A minibinder for liver fatty acid binding protein

A phenylalanine on a β-strand, among aliphatic side chains and threonines, marked our site on the target, liver fatty acid binding protein from Plakobranchidae. Every structure and binding effect here was computed, not measured.

The target sequence was: MNPAFFGTWKLDKSRSTGKEAFAKAMGVPDEKFAIFDKLELTVTIAPEGSDYKYGFEFAGGPTTQSTSYIVTIGKPIEVTALDGSKAELVLNVEGDTVKESYTTDRGNWTTTRTVSGNEMTLVSVAGDAKLTQVLVKA

The starting binder, a helical design of 89 residues, was: SREERLKEEFKARFLEAFRLIELHDAGDPGVTSDDVFAYGEFVHDFYENQLSENARKRLFTEDEDIGILLFVFLFFYHQEKQRRKRRQQ

The two are predicted to dock like this:
């Protein structure tokens, strides 16, 4: 994985596009979408031996909570999607790009991550729905 | 109504789960990580099997702080449940 991906990244919600259409395509209930959209999300990516540690922190509510999982490239892992549902993730690296394939009971999506300077761009695609998100290096 | 009583009962028990987490994090020897998880399972079962769909929706919408805590609880409960399942394999 390109070392440019390592670090702590904060979601810039003001630069997100396609959130409502993507949530609808994935069957996310409106009330969960509204709550998630209020939270401040921080993502940490770090090397963990030959694997990678993905950390997630939710802030902006009564408490701040965090979790993490270890990812081996190409190996399926069960994760919790941001709406609380079960998903299977396969992470692959293609040059300077990280590609994530998610499989769920409600549908599948892919997320492509790229880094330019202090910004990470995520493009998630589910059928015709496209979500673009920008994370800024903390 | 019964729906309203169950929703309010759930809210009280749900908030108790956070009190147990706080006691565990503070090092209280009377509260283990297994105790926290077992109570979380009870709360999750109540949420999924005793509340109506309308009651679940109202928990997220009527009080923003409760909605946020519930969202976070459900997320971390599922992560911990999957983590424990993997250890058994």

All mutations were in the binder. Each mutant was built on the best design so far, the current lead, and compared with it.

After Ile68→Ala + Val72→Asn, the binder was predicted to hold the target more loosely than the start did. Both mutations removed hydrophobic surface from helix 4, but neither design could be placed reliably on the target, so contacts offered no explanation.

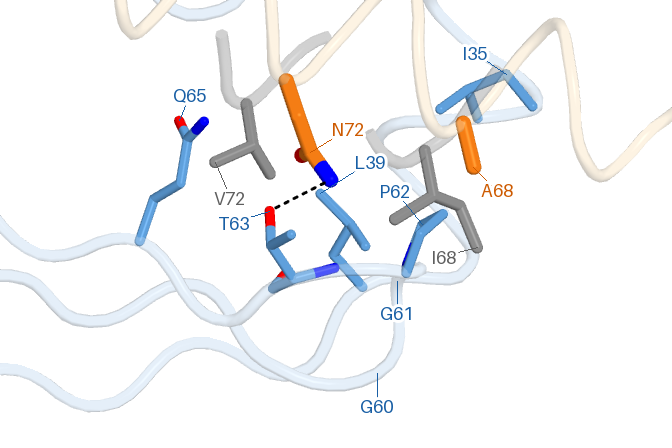
Ile68→Ala + Val72→Asn, with old side chains in gray, new ones in orange, and target residues including Ile35, Leu39 and Gln65 in blue. Dashes in these pictures mark polar contacts in a single prediction; the text follows the consensus of the predictions, so the two can differ.

Predicted affinity decreased following Gly67→Val. Valine added a branched side chain to helix 4 where there had been none, and the binding pose stayed uncertain.

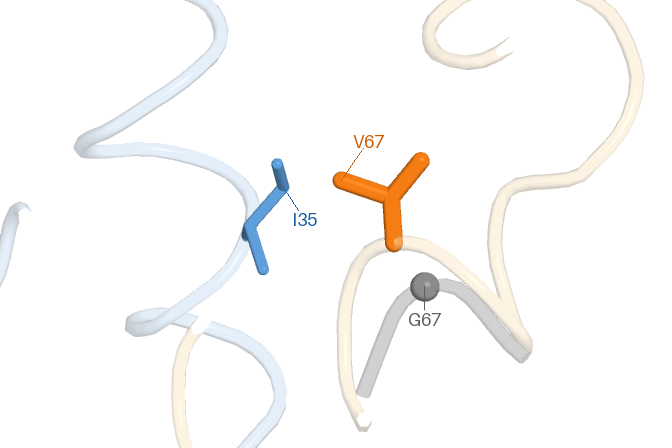
Gly67→Val beside target Ile35.

Computed scoring placed Thr61→Ile level with the current lead. Trading a hydroxyl for hydrocarbon on helix 3 brought no clear pose, and the mutation was not kept.

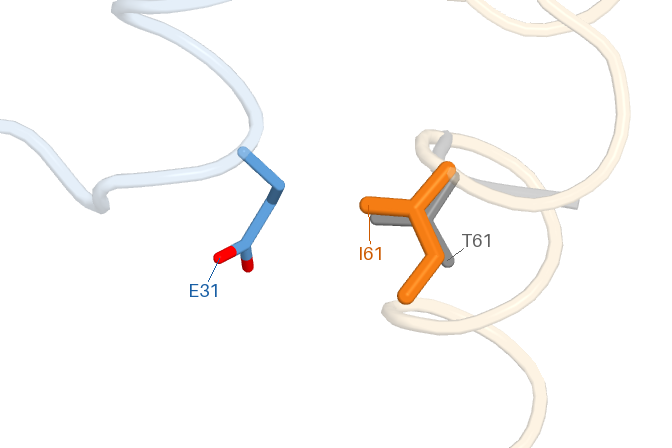
Thr61→Ile beside target Glu31.

Our model estimated that Lys57→Arg + Asp65→Pro diminished binding. The first preserved a charge on helix 3, while the second removed one from helix 4 and constrained its backbone. Proline was a plausible culprit, though there were no dependable contacts to consult.

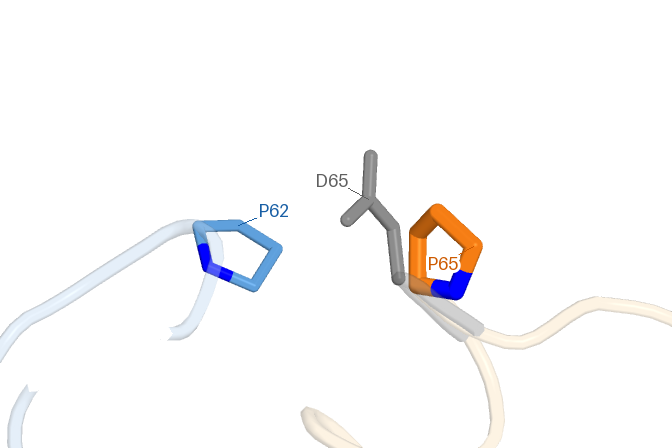
Asp65→Pro beside target Pro62.

Lys57→Arg + His78→Trp likely left complex formation unaffected. The larger ring on helix 4 did not settle the pose. Since arginine was tolerated here, suspicion for the previous loss fell further on proline.

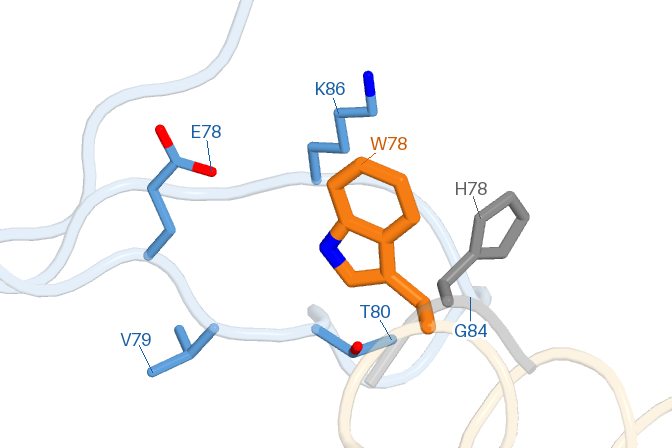
His78→Trp with target Glu78, Val79 and Thr80.

With Thr61→Arg + Gly67→Phe, the modelled grip was looser than the current lead's, again without a trustworthy pose. Both mutants that enlarged binder Gly67 had lost ground, hinting that bulk was unwelcome there.

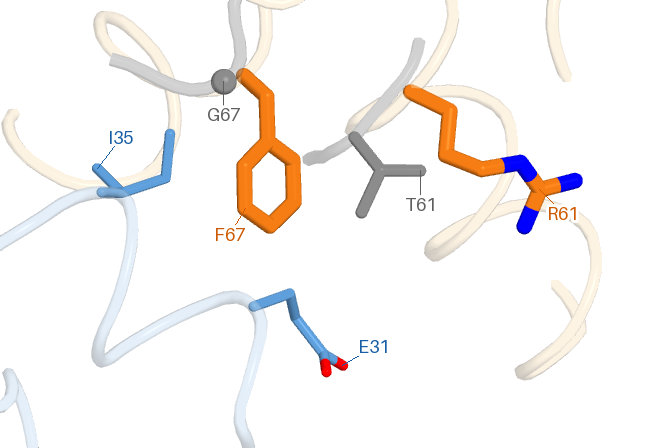
Thr61→Arg + Gly67→Phe with target Glu31 and Ile35.

Expected affinity was maintained following Phe18→Ala + Arg86→Ile. Helix 1 lost a ring and helix 4 a charge, the placement remained unresolved, and the start was still the current lead.

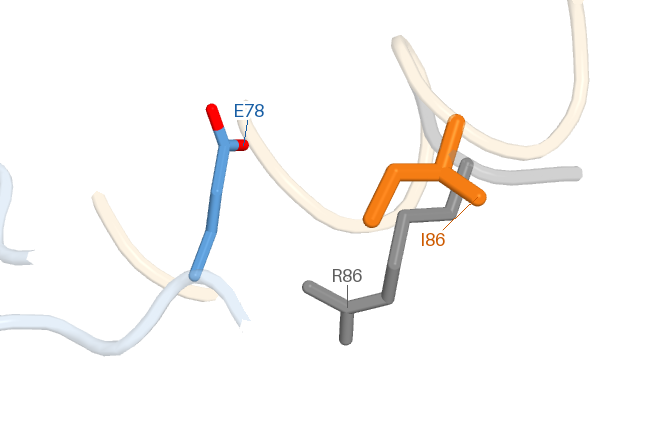
Arg86→Ile beside target Glu78.

The prediction placed Phe76→Leu + Gln82→Ile far above the current lead, and both were carried forward. Helix 4 now lay in a definite position against the target's strands, with binder Leu76 on target Gln65 and Thr67, and binder Ile82 on target Glu78 and Val79. Leucine may have fitted where a ring was too large, and isoleucine may have suited the nonpolar valine, but neither was tested alone.

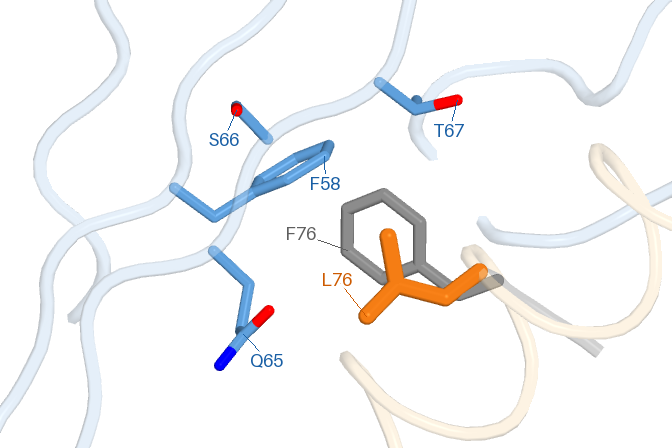
Phe76→Leu with target Phe58, Gln65 and Thr67.

Our model estimated that Phe75→Ile boosted binding, making this mutant the current lead. On helix 4, isoleucine kept the ring's contacts with target Phe58, Thr80 and Leu82 but let go of Thr67. Binder Gln79 shifted from target Thr67 to Tyr69, binder Phe71 reached target Lys32, and binder Phe18 and Leu69 left target Thr63. A more compact side chain perhaps let the helix settle better into this hydrophobic patch.

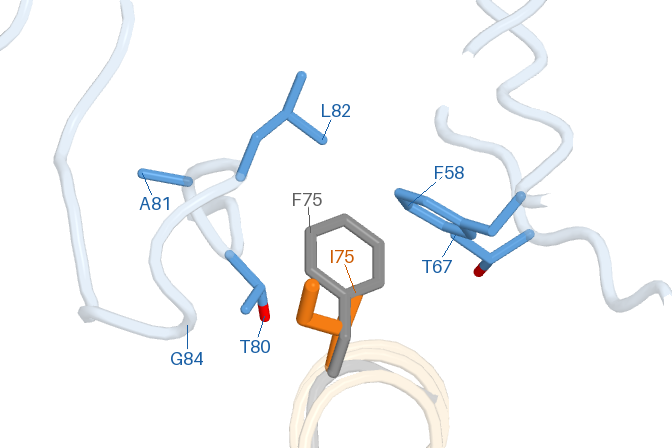
Phe75→Ile with target Phe58, Thr67, Thr80 and Leu82.

Ile68→Ser + Val72→Ile + Gln79→Tyr likely disfavored complex formation, and by a wide margin. The binder could no longer be placed with confidence. Previously, its Ile68 had rested on target Ile35, Gly61 and Pro62, its Val72 had met target Phe58 and Gln65, and its Gln79 had hydrogen-bonded to the backbone and side chain of target Thr80. Disrupting those bonds was one possible cause among the three changes.

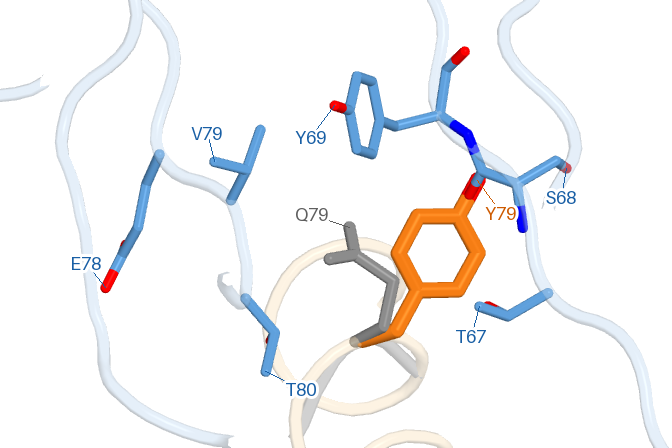
Gln79→Tyr, laid onto the earlier design's pose, with target Thr67, Tyr69 and Thr80.

After Ile75→Tyr, the binder was expected to hold on more loosely. Tyrosine retained target Phe58, Thr80 and Leu82, added Thr67 and Ala81, and hydrogen-bonded to the Thr80 backbone. However, binder Val72 lost target Phe58, and binder Gln79 moved from target Tyr69 back to Thr67. Like phenylalanine before it, the ring seemed to gain contacts at its neighbors' expense.

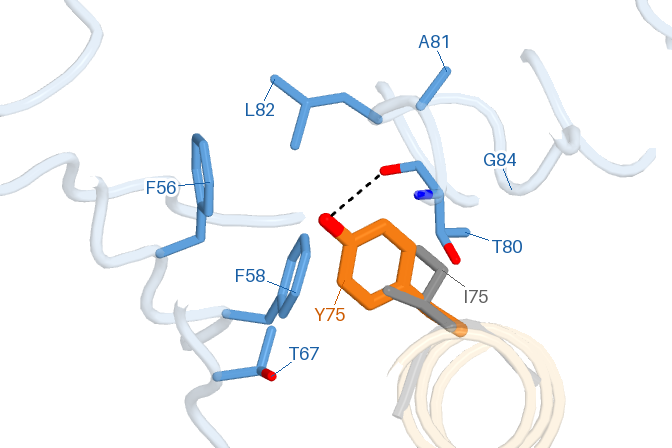
Ile75→Tyr with target Phe58, Thr80, Ala81 and Leu82.

Computed affinity fell following Ile21→Asn + Glu22→Tyr. The original helix 1 residues had only grazed target Gln65 and Thr63, respectively, and their replacements made no lasting contact. The cost may have been indirect, since binder Phe18 lost target Gln65 and binder Gln79 lost target Tyr69.

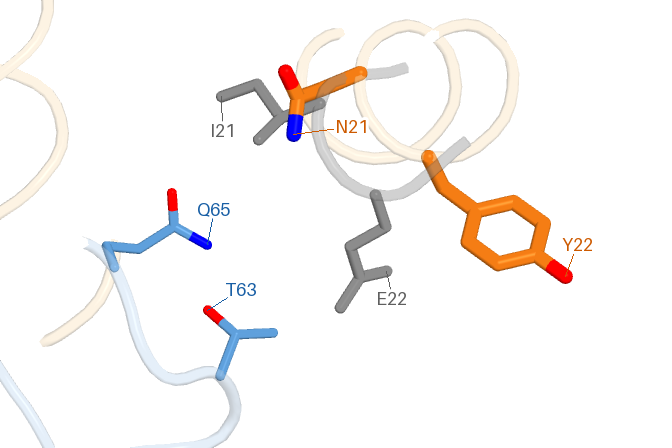
Ile21→Asn + Glu22→Tyr with target Thr63 and Gln65.

Predicted binding for Lys57→Ala + Gln79→His ranked far below the current lead. Binder position 57 merely brushed target Glu31 either way. Histidine lay against target Thr67, Tyr69 and Thr80 but made none of glutamine's hydrogen bonds, and binder Arg83 lost its own to target Thr67 and Ser68. Packing apparently could not replace that polar network.

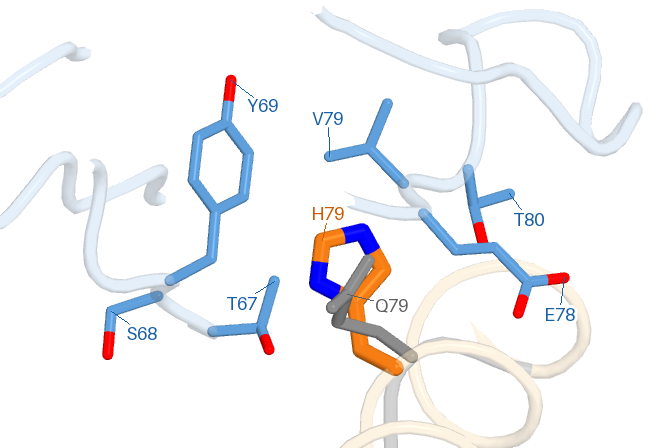
Gln79→His with target Thr67, Tyr69 and Thr80.

By our model's estimate, Ile68→Ala did not change binding, and isoleucine stayed. Its packing against target Ile35, Gly61 and Pro62 dwindled to glancing contact with alanine, while binder Phe71 gained target Phe58, possibly in compensation. Bulk at binder position 68 looked dispensable.

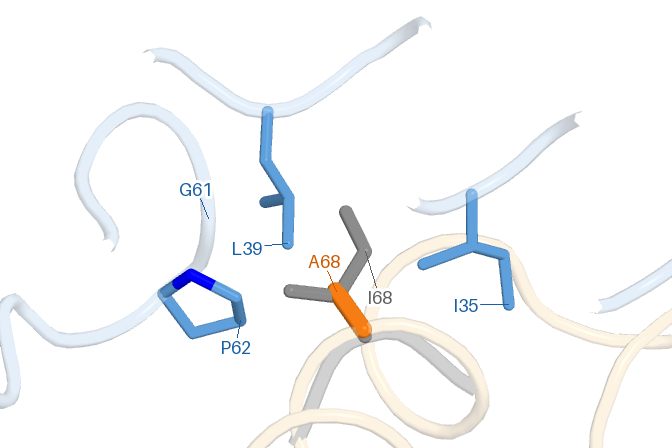
Ile68→Ala with target Ile35, Leu39, Gly61 and Pro62.

Glu64→Gln + Arg86→Val likely made no difference to complex formation and was set aside. At one end of helix 4, glutamine turned a salt bridge with target Lys38 into a hydrogen bond. At the other, valine lost arginine's bond to the target Glu78 backbone, while binder Lys85 gained a salt bridge to that glutamate. These polar contacts appeared exchangeable.

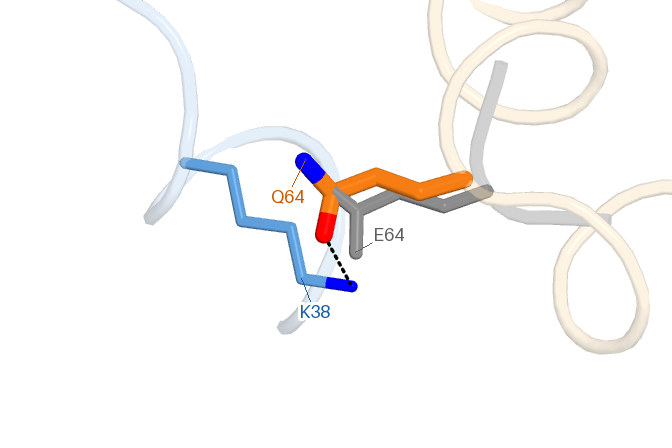
Glu64→Gln beside target Lys38.

After Asp25→Lys + Val72→Ile, the binder was predicted to hold on more tightly, and this became the current lead. On helix 1, aspartate had skimmed target Gln65, whereas lysine hydrogen-bonded to the target Thr64 backbone. Isoleucine kept target Phe58 and Gln65 and, with its extra carbon, reached Leu39. Binder Glu22 gained hydrogen bonds to target Thr63 and Gln65, although binder Leu76 left target Thr67. Either mutation could have supplied the benefit.

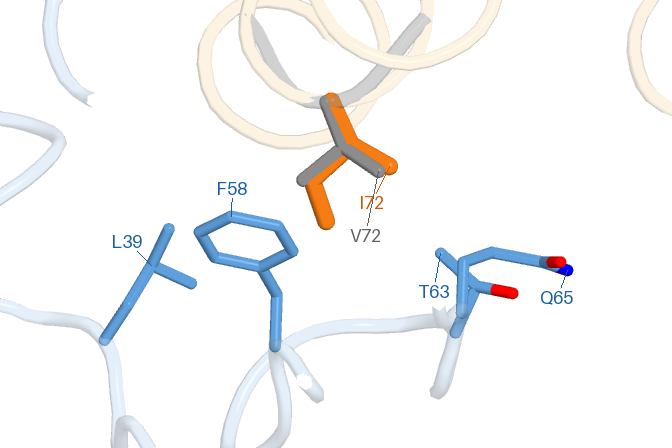
Val72→Ile with target Leu39, Phe58 and Gln65.

Modelled affinity dropped sharply following Lys25→Gln + Gln79→Lys + Ile82→Tyr. Binder Gln25 bonded to target Gln65 instead of Thr64, and binder Tyr82 touched target Lys86 instead of Val79. Binder Lys79 found the target Ser68 backbone but abandoned Thr80. Lysine's side chain can only donate hydrogen bonds, whereas glutamine's also accepts them, which may explain part of the loss.

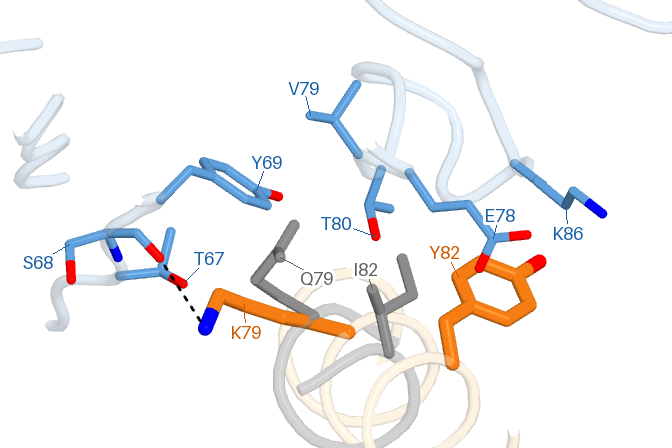
Gln79→Lys + Ile82→Tyr with target Ser68, Glu78, Thr80 and Lys86.

The calculation put Ile75→Tyr + Ile82→Met + Lys85→Asn far below the current lead. Tyrosine again bonded to the target Thr80 backbone while binder Gln79 lost target Tyr69. Methionine preserved the contacts with target Glu78 and Val79, but asparagine forfeited the salt bridge to that glutamate. Tyrosine had been unfavorable alone, and its companions may have deepened the loss.

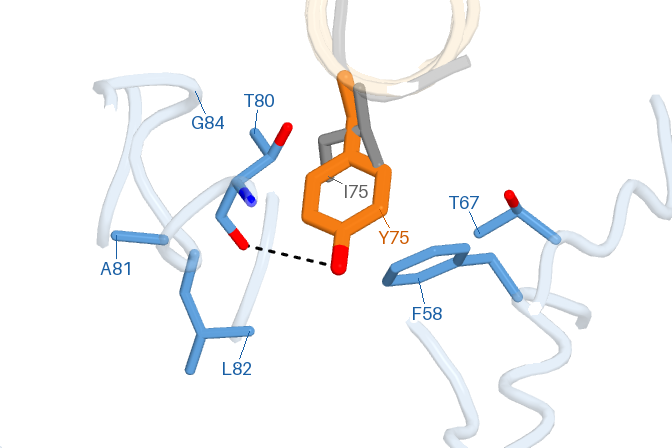
Ile75→Tyr with target Phe58, Thr67, Thr80 and Leu82.

Our model estimated that Phe14→Leu + Phe60→Tyr + Arg83→Asn strengthened binding, and all three were kept. Position 14 on helix 1 had no stable target contact before or after. On helix 3, tyrosine retained target Glu31 and Lys32, charged neighbors that may suit a more polar ring, and released Ile35. Asparagine kept the bond to the target Ser68 backbone but lost the one to Thr67. Meanwhile, binder Gln79 packed against target Thr80, and binder Lys25 and Arg86 gained bonds to target Gln65 and the Ile70 backbone, respectively. The credit could not be divided.

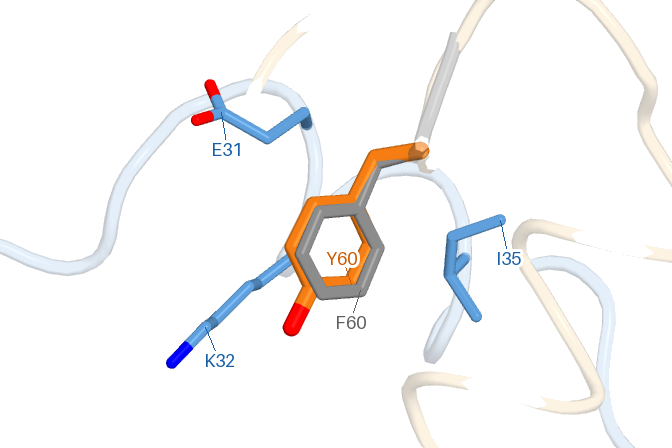
Phe60→Tyr with target Glu31, Lys32 and Ile35.

That mutant was the best overall, with predicted binding far better than the start's. It carried Phe14→Leu + Asp25→Lys + Phe60→Tyr + Val72→Ile + Phe75→Ile + Phe76→Leu + Gln82→Ile + Arg83→Asn.

Its sequence was: SREERLKEEFKARLLEAFRLIELHKAGDPGVTSDDVFAYGEFVHDFYENQLSENARKRLYTEDEDIGILLFIFLILYHQEKINRKRRQQ

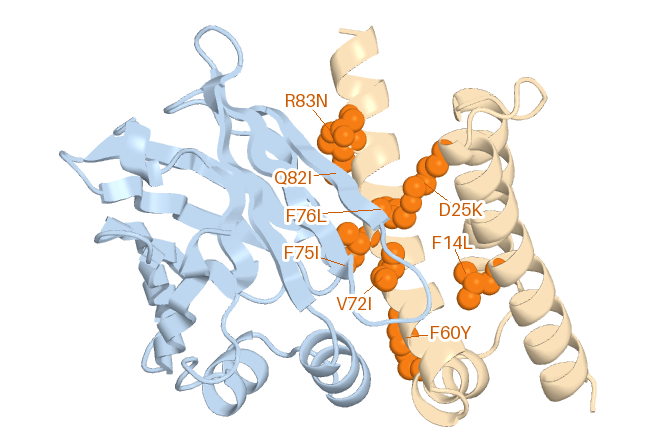
The final complex, with the target in pale blue, the binder in pale orange, and side chains that differ from the start as orange spheres.

What, then, did this target want? The predictions favored an interface carried by binder helix 4, with aliphatic side chains at the center: Ile72 and Ile75 against target Phe58, flanked by binder Leu76 and Phe71, with Ile82 farther along on target Val79. They favored glutamine at binder position 79, hydrogen-bonded to target Thr80. Every mutant that replaced it fared far worse, although each carried other mutations too. On helix 1, polar Glu22 and Lys25 added hydrogen bonds to target residues 63 to 65, while binder positions 64, 68 and 86 tolerated some change. The choices to avoid were aromatic rings at binder position 75, loss of the amide at 79 and, less certainly, bulk at 67, proline at 65 and asparagine at 72.